# Substitutions in a minibinder against a tail fiber assembly protein

The target is a tail fiber assembly protein from Pseudomonadota.

Target sequence: MPDDFDGEPGKARYDGSQWVPYADLGAAKANNQATRDTLLVVAALRIAPLQDASDLGTATDADVATLKAWKQYRVAVSRVDLSSTDIMWPIPPA

Starting binder sequence: SEAMIEALEALIADVKEELKKAKKGGKSKGSKGDSGLSVAELRKPIPNLRRLKNQMKKNLEKQQ

Predicted structure:
């Protein structure tokens, strides 16, 4: 059963532009999307209290630095190319 | 890398702690922890974080 369009030729380009592996690529993309969504949730959990401390004027210098690091992390995660075969997930701040 | 694995372990522990707070039935009133997320919302990240951690451990083992 061939795919009805070549919306996934990038996945096949590494393998010579074949139509056959569409189902395997779809499962990998779904797993990667779940991973990205999970990392976004975790970043939001870490950001929320630091943002509250900043908003209340009680954030320490360390809080401000950690907040910036988690916001940069969340942006990097949001920009990950889910169709890539070699995703390099950003490392969460400590 | 080892740093990524350690970071993921810390995140899993944090989510589990928030889940425990949300499930606490004694003096705790309501079903949500400090994050405002429900028990169901806090359970979703854990298997995905474990999957990512396991993938990183496999990658590290291949580098040896």
């Amino acid at each position: 059963m061939p795919d009805d369009f070549d919306g996934e030729p990038g996945k096949a380009r590494y393998d010579g532009s074949q139509w056959v592996p569409y189902a395997d690529l779809g499962a990998a993309k779904a797993n990667n999307q779940a991973t990205r969504d999970t990392l976004l949730v975790v970043a939001a959990l870490r950001i929320a209290p630091l943002q509250d401390a900043s908003d209340l004027g009680t954030a320490t210098d360390a809080d401000v630095a950690t907040l910036k690091a988690w916001k940069q992390y969340r942006v990097a995660v949001s920009r990950v190319d889910l169709s890539s075969t070699d995703i390099m997930w950003p490392i969460p701040p400590a | 890398s080892e740093a990524m694995i350690e970071a993921l372990e810390a995140l899993i522990a944090d989510v589990k702690e928030e889940l425990k707070k949300a499930k606490k039935g004694g003096k705790s009133k309501g079903s949500k922890g400090d994050s405002g997320l429900s028990v169901a919302e806090l359970r979703k990240p854990i298997p995905n974080l474990r999957r990512l951690k396991n993938q990183m451990k496999k990658n590290l083992e291949k580098q040896q």

All structures and binding effects described here are predicted rather than measured.

## Design 1: M4I, A7I and L49M

In the binder's first helix, M4 rests against target I91 and P92, and A7 against P92. In its second helix, L49 meets target T38 and V42. The complex bearing M4I, A7I and L49M is predicted to be much looser than that of the baseline, the best design so far, which here is the starting binder.

No reliable binding mode emerges. Isoleucine branches close to the backbone and may fit poorly beside the target's loop, but no substitution can be blamed individually. The baseline stands.

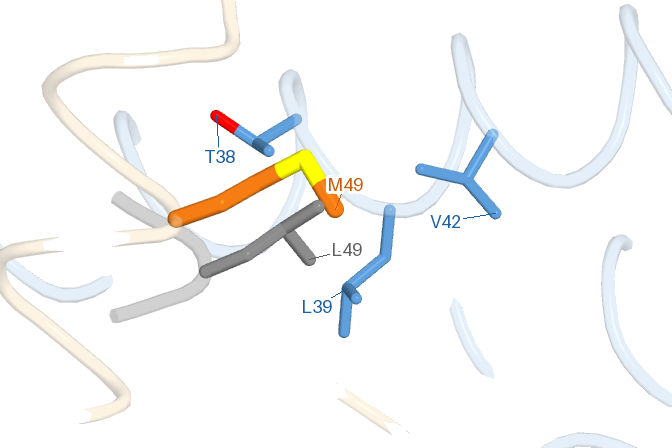
L49M near target T38, L39 and V42, with the old side chain gray, the new one orange and target residues blue. These views use one predicted model apiece and draw its polar contacts as dashes; the text counts only contacts that most of the models share.

## Design 2: L11I

Binder L11, in the first helix, lies against target V42, W70 and P92. The L11I variant is predicted to be a weaker binder than the baseline and is set aside.

Its position on the target is uncertain. Since leucine and isoleucine are equally large and both nonpolar, the likely problem is shape: the branch moves toward the backbone, where a helix accommodates it less readily.

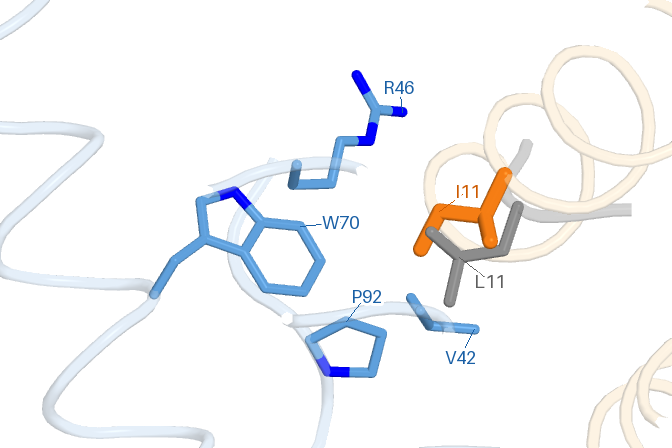
L11I with target V42, R46, W70 and P92.

## Design 3: A7F, L11F and N48T

Binder A7 and L11 share target P92, while N48, in the second helix, touches and hydrogen-bonds to target T38. With A7F, L11F and N48T together, predicted affinity is lowered, and the baseline is kept.

The model cannot place this binder with confidence. Two aromatic rings may crowd P92, or the shorter threonine may fail to reach T38.

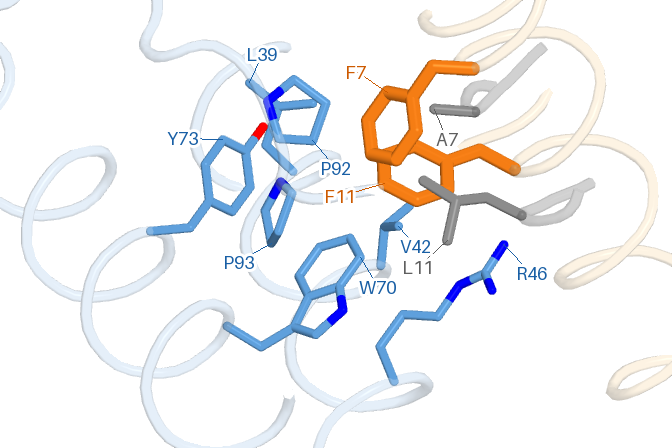
L11F and A7F among target residues including V42, W70, Y73 and P92.

## Design 4: L11G, N48V and L52Y

Alongside L11 and N48, this design alters binder L52, which sits in the second helix against target T35, L39 and W89. As a result of L11G, N48V and L52Y, predicted affinity decreases. None is retained.

Again there is no dependable structure. Glycine removes a packing side chain, valine cannot make asparagine's hydrogen bond, and tyrosine adds bulk; any of these could contribute.

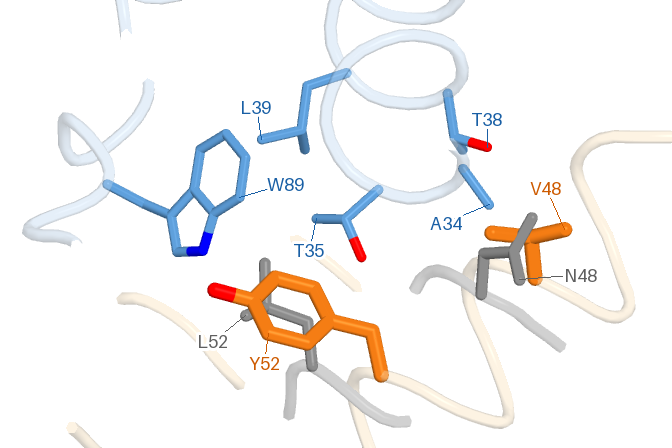
L52Y and N48V with target A34, T35, T38, L39 and W89.

## Design 5: P45A

Binder P45, in the second helix, only grazes target T38 and V41. For P45A, the computed verdict is a gain, and this design becomes the baseline.

Alanine itself just brushes T38, but elsewhere binder E18 now meets target L45, and binder L37 reaches target V41. Replacing proline restores a backbone NH and relaxes a geometric constraint, which may let neighboring parts of the binder settle against the target.

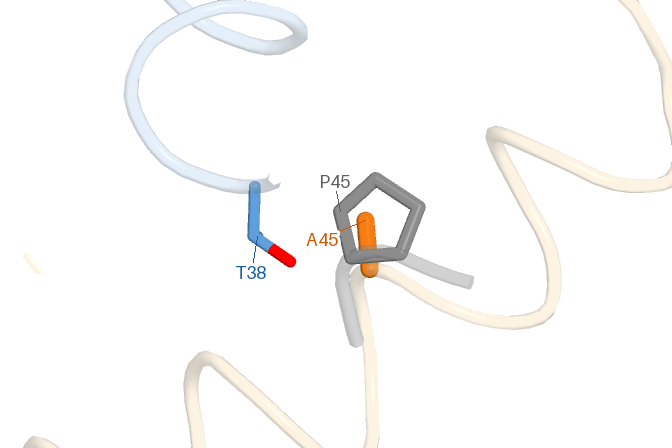
P45A beside target T38, with the old binder superimposed on the new pose.

## Design 6: S1V, V15P and L52T

Binder S1, at the chain's start, lightly touches target I91, and V15, in the first helix, skims target V42 and L45. Binder L52 occupies the T35, L39 and W89 patch. Introducing S1V, V15P and L52T brings a steep decline in predicted binding, so the baseline stays.

No convincing complex is modelled. Proline may disrupt the helix, and the small, polar threonine may cover L52's patch poorly.

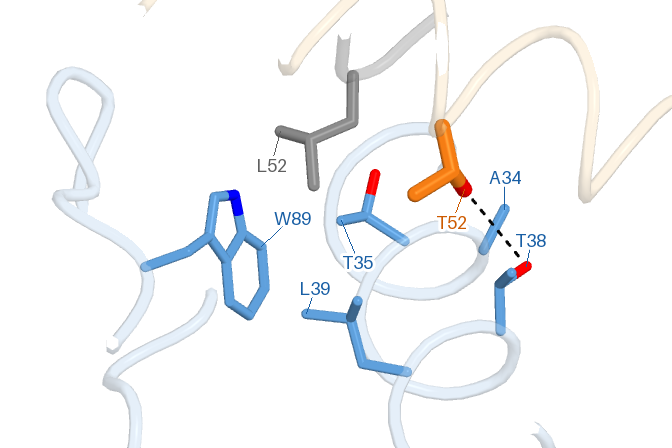
L52T with target A34, T35, T38, L39 and W89.

## Design 7: A3K, E18H and L37F

In the binder's first helix, A3 has no lasting target contact and E18 lies against target L45. Binder L37, in the connecting loop, covers target V41 and L45. The complex bearing A3K, E18H and L37F is predicted to be tighter than the baseline's, and all three are carried forward.

K3 stays clear of the target, H18 keeps the L45 contact, and F37 spreads across V41, A44 and L45. A broad ring plausibly suits this nonpolar stretch of helix, although its contribution is not isolated.

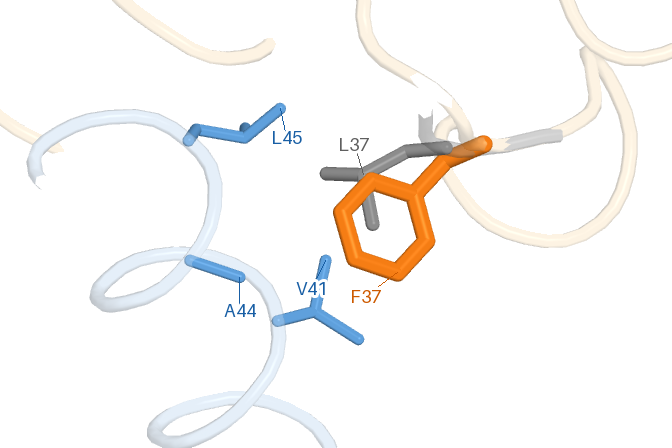
L37F with target V41, A44 and L45.

## Design 8: E41T, K58R and N59R

Binder E41, K58 and N59 belong to the second helix, and none consistently touches the target. The variant with E41T, K58R and N59R is predicted to bind more strongly than the baseline and replaces it.

Binder T41 now rests on target V41, R59 brushes target I87 and M88, and R58 remains out of contact. Threonine's methyl group may suit valine better than a charged glutamate does, but the gain belongs to the set.

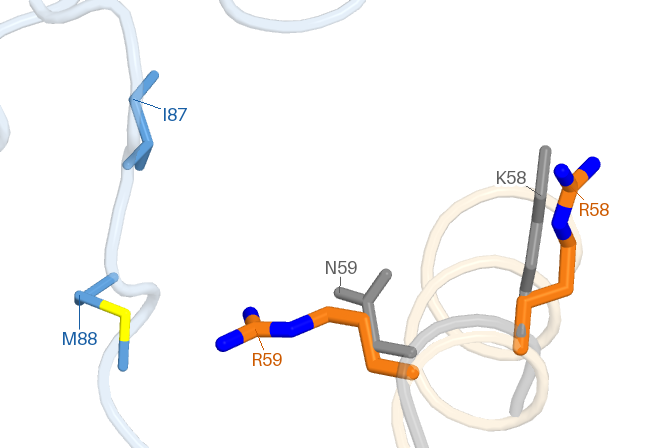
N59R and K58R, shown with target I87 and M88.

## Design 9: A10S

Consider A10S, in the binder's first helix, where the alanine makes only glancing contact with target R46. Predicted affinity is neither appreciably raised nor lowered, and the baseline keeps alanine.

Serine does form a hydrogen bond to R46. That bond may merely replace ones both groups would otherwise make with water.

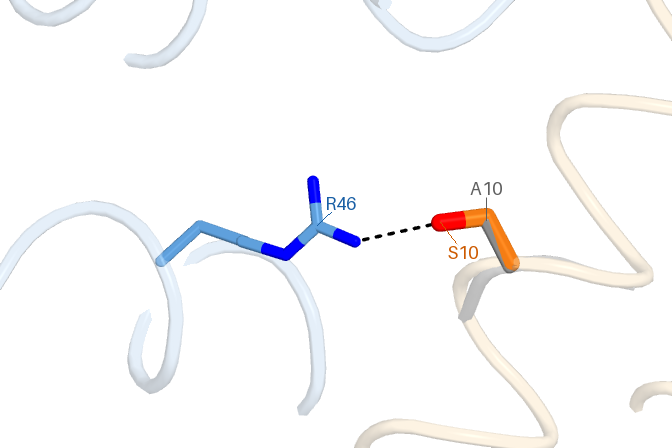
A10S beside target R46.

## Design 10: V15F, H18K and R51Y

Binder V15 skims target V42 and L45, and H18 lies on L45. Binder R51, in the second helix, touches target N31 and hydrogen-bonds to its backbone. With V15F, H18K and R51Y, predicted affinity decreases sharply, and the design is dropped.

F15 packs against V42 and L45, Y51 touches and hydrogen-bonds to N31, and binder L49 picks up V42. K18 loses contact with the target. That loss may matter, but the contacts do not explain so large a decline.

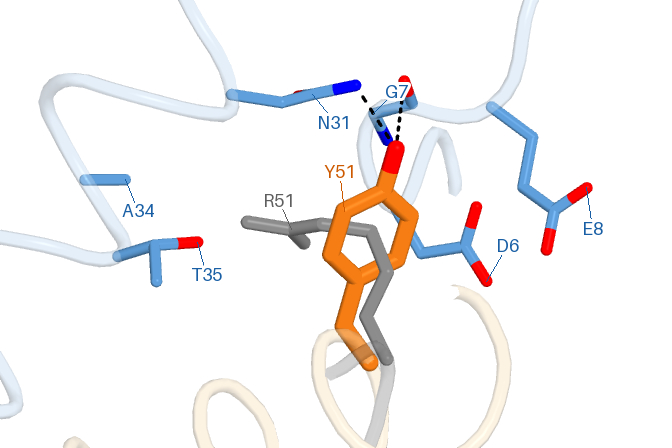
R51Y near target residues including N31, A34 and T35.

## Design 11: L11P, H18E and R59N

In the current baseline, binder L11 touches target V42, R46, W70 and P92, H18 touches target L45, and R59 grazes target I87 and M88. For L11P combined with the reversions H18E and R59N, the predicted verdict is a loss. The baseline is unchanged.

P11 retains only V42 and P92, E18 still meets L45, and N59 falls out of contact. Binder L49 gains V42, while R51 loses its hydrogen bond to the N31 backbone. A proline distorting the first helix is a plausible cause, though the reversions may contribute.

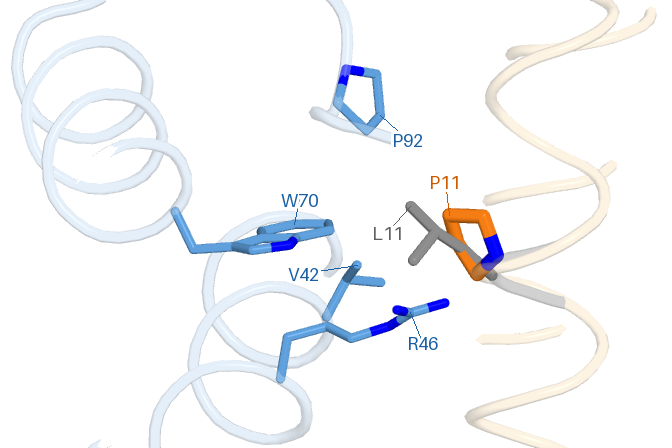
L11P with target V42, R46, W70 and P92.

## Design 12: E17K

Binder E17, in the first helix, has no persistent partner on the target. Introducing E17K gives essentially no shift in predicted binding, and it is not adopted.

Lysine is equally uninvolved, which probably explains why reversing the charge matters so little.

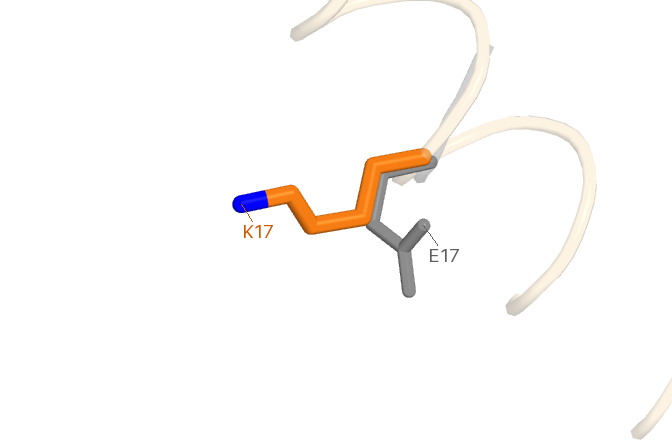
E17K, with no target residue near enough to draw.

## Design 13: L11D, S35N and K62R

Binder L11 spans its patch from target V42 to P92, loop residue S35 brushes target L45, and K62, late in the second helix, makes no regular contact. The complex bearing L11D, S35N and K62R is predicted to be about as tight as the baseline's, so the baseline remains.

D11 gives up W70 but keeps V42 and P92 and forms a salt bridge with target R46. Binder D14 now also packs against R46, and the backbone of binder A10 hydrogen-bonds to it. N35 settles onto target L45, binder L49 reaches V42, and R62 stays clear. These additions may offset the lost leucine packing.

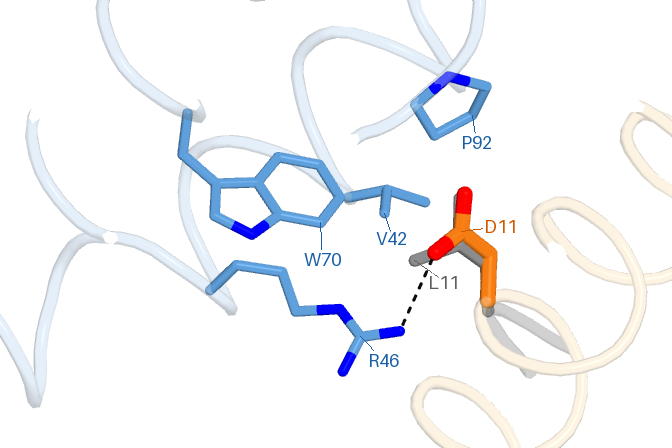
L11D with target V42, R46, W70 and P92.

## Design 14: S31E

Binder S31 lies in the loop, without a stable target contact. The S31E variant is predicted to be neither stronger nor weaker than the baseline to any notable degree, and is not kept.

Glutamate finds no partner either, suggesting that this position lies outside the interface.

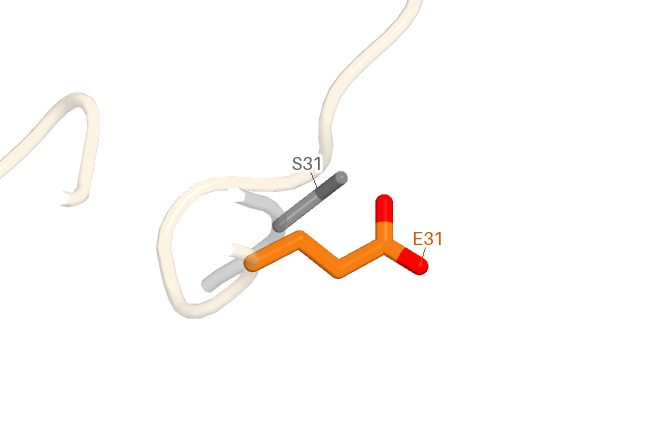
S31E, with no target residue within drawing range.

## Design 15: A7F, L11V and D14F

Consider A7F, L11V and D14F, all along one face of the binder's first helix. A7 rests on target P92, L11 covers V42, R46, W70 and P92, and D14 forms a salt bridge with R46. Predicted affinity is greatly lowered relative to the baseline, which is retained.

F7 only grazes P92, and V11 keeps just V42. F14 lies against target L45 and R46 but cannot pair with the arginine's charge. Although binder L49 gains V42, losing both the salt bridge and much of the packing at position 11 probably outweighs the additions.

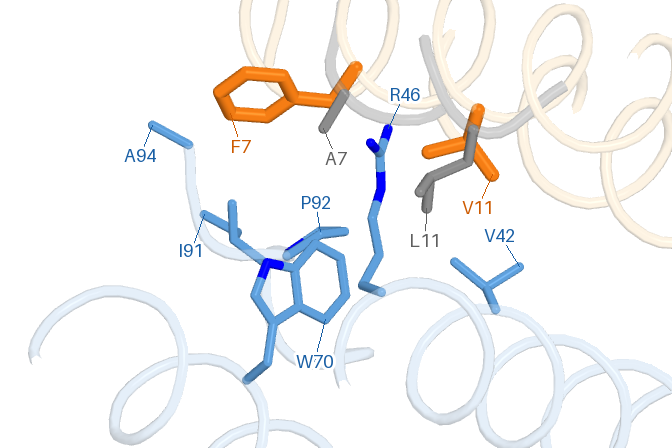
L11V and A7F among target residues including V42, R46, W70 and P92.

## Design 16: H18F, R51M and L52M

Binder H18 touches target L45, R51 hydrogen-bonds to the target backbone at N31, and L52 meets target T35, L39 and W89. As a result of H18F, R51M and L52M, predicted affinity falls substantially, and the baseline stands.

F18 and M52 keep their predecessors' partners, whereas M51 no longer contacts the target. Losing the N31 interaction is a reasonable suspect, but a poorer fit at either other position cannot be excluded.

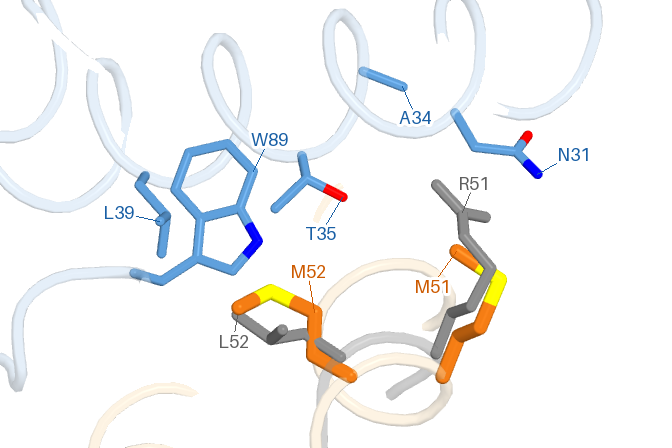
L52M and R51M with target N31, A34, T35, L39 and W89.

## What the target wants from a binder

The best design overall is design 8, which carries A3K, E18H, L37F, E41T, P45A, K58R and N59R. It is predicted to bind far better than the starting binder, and its interface is modelled with confidence.

Final binder sequence: SEKMIEALEALIADVKEHLKKAKKGGKSKGSKGDSGFSVATLRKAIPNLRRLKNQMKRRLEKQQ

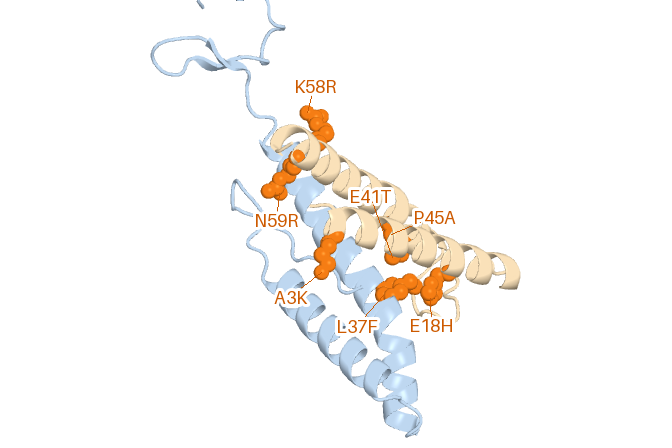
The final complex, with the target pale blue, the binder pale orange and side chains that differ from the start as orange spheres.

In the binder's first helix, the predictions favor M4 and a small A7 against the target's I91 and P92 loop, leucine at 11 against V42, R46, W70 and P92, and an acidic D14 paired with R46. Leucine is preferred to isoleucine at 11, and the only replacement appearing in a design that holds level is aspartate, which also pairs with R46.

The target's nonpolar V41, A44 and L45 surface appears to suit binder F37, flanked by H18 and T41. In the second helix, alanine is favored over proline at 45. Polar N48 and R51 supply hydrogen bonds to target T38 and N31, while nonpolar L49 meets T38 and L52 covers T35, L39 and W89. Most of these preferences rest on modelled contacts and grouped substitutions.

The predictions argue against prolines within the helices, extra bulk at binder position 7, and giving up the polar contacts at 14, 48 and 51, though most of this evidence is also from combinations. Added charge at 17 or 31 is expected to achieve little, and a new hydrogen bond or wider packing does not by itself promise tighter predicted binding.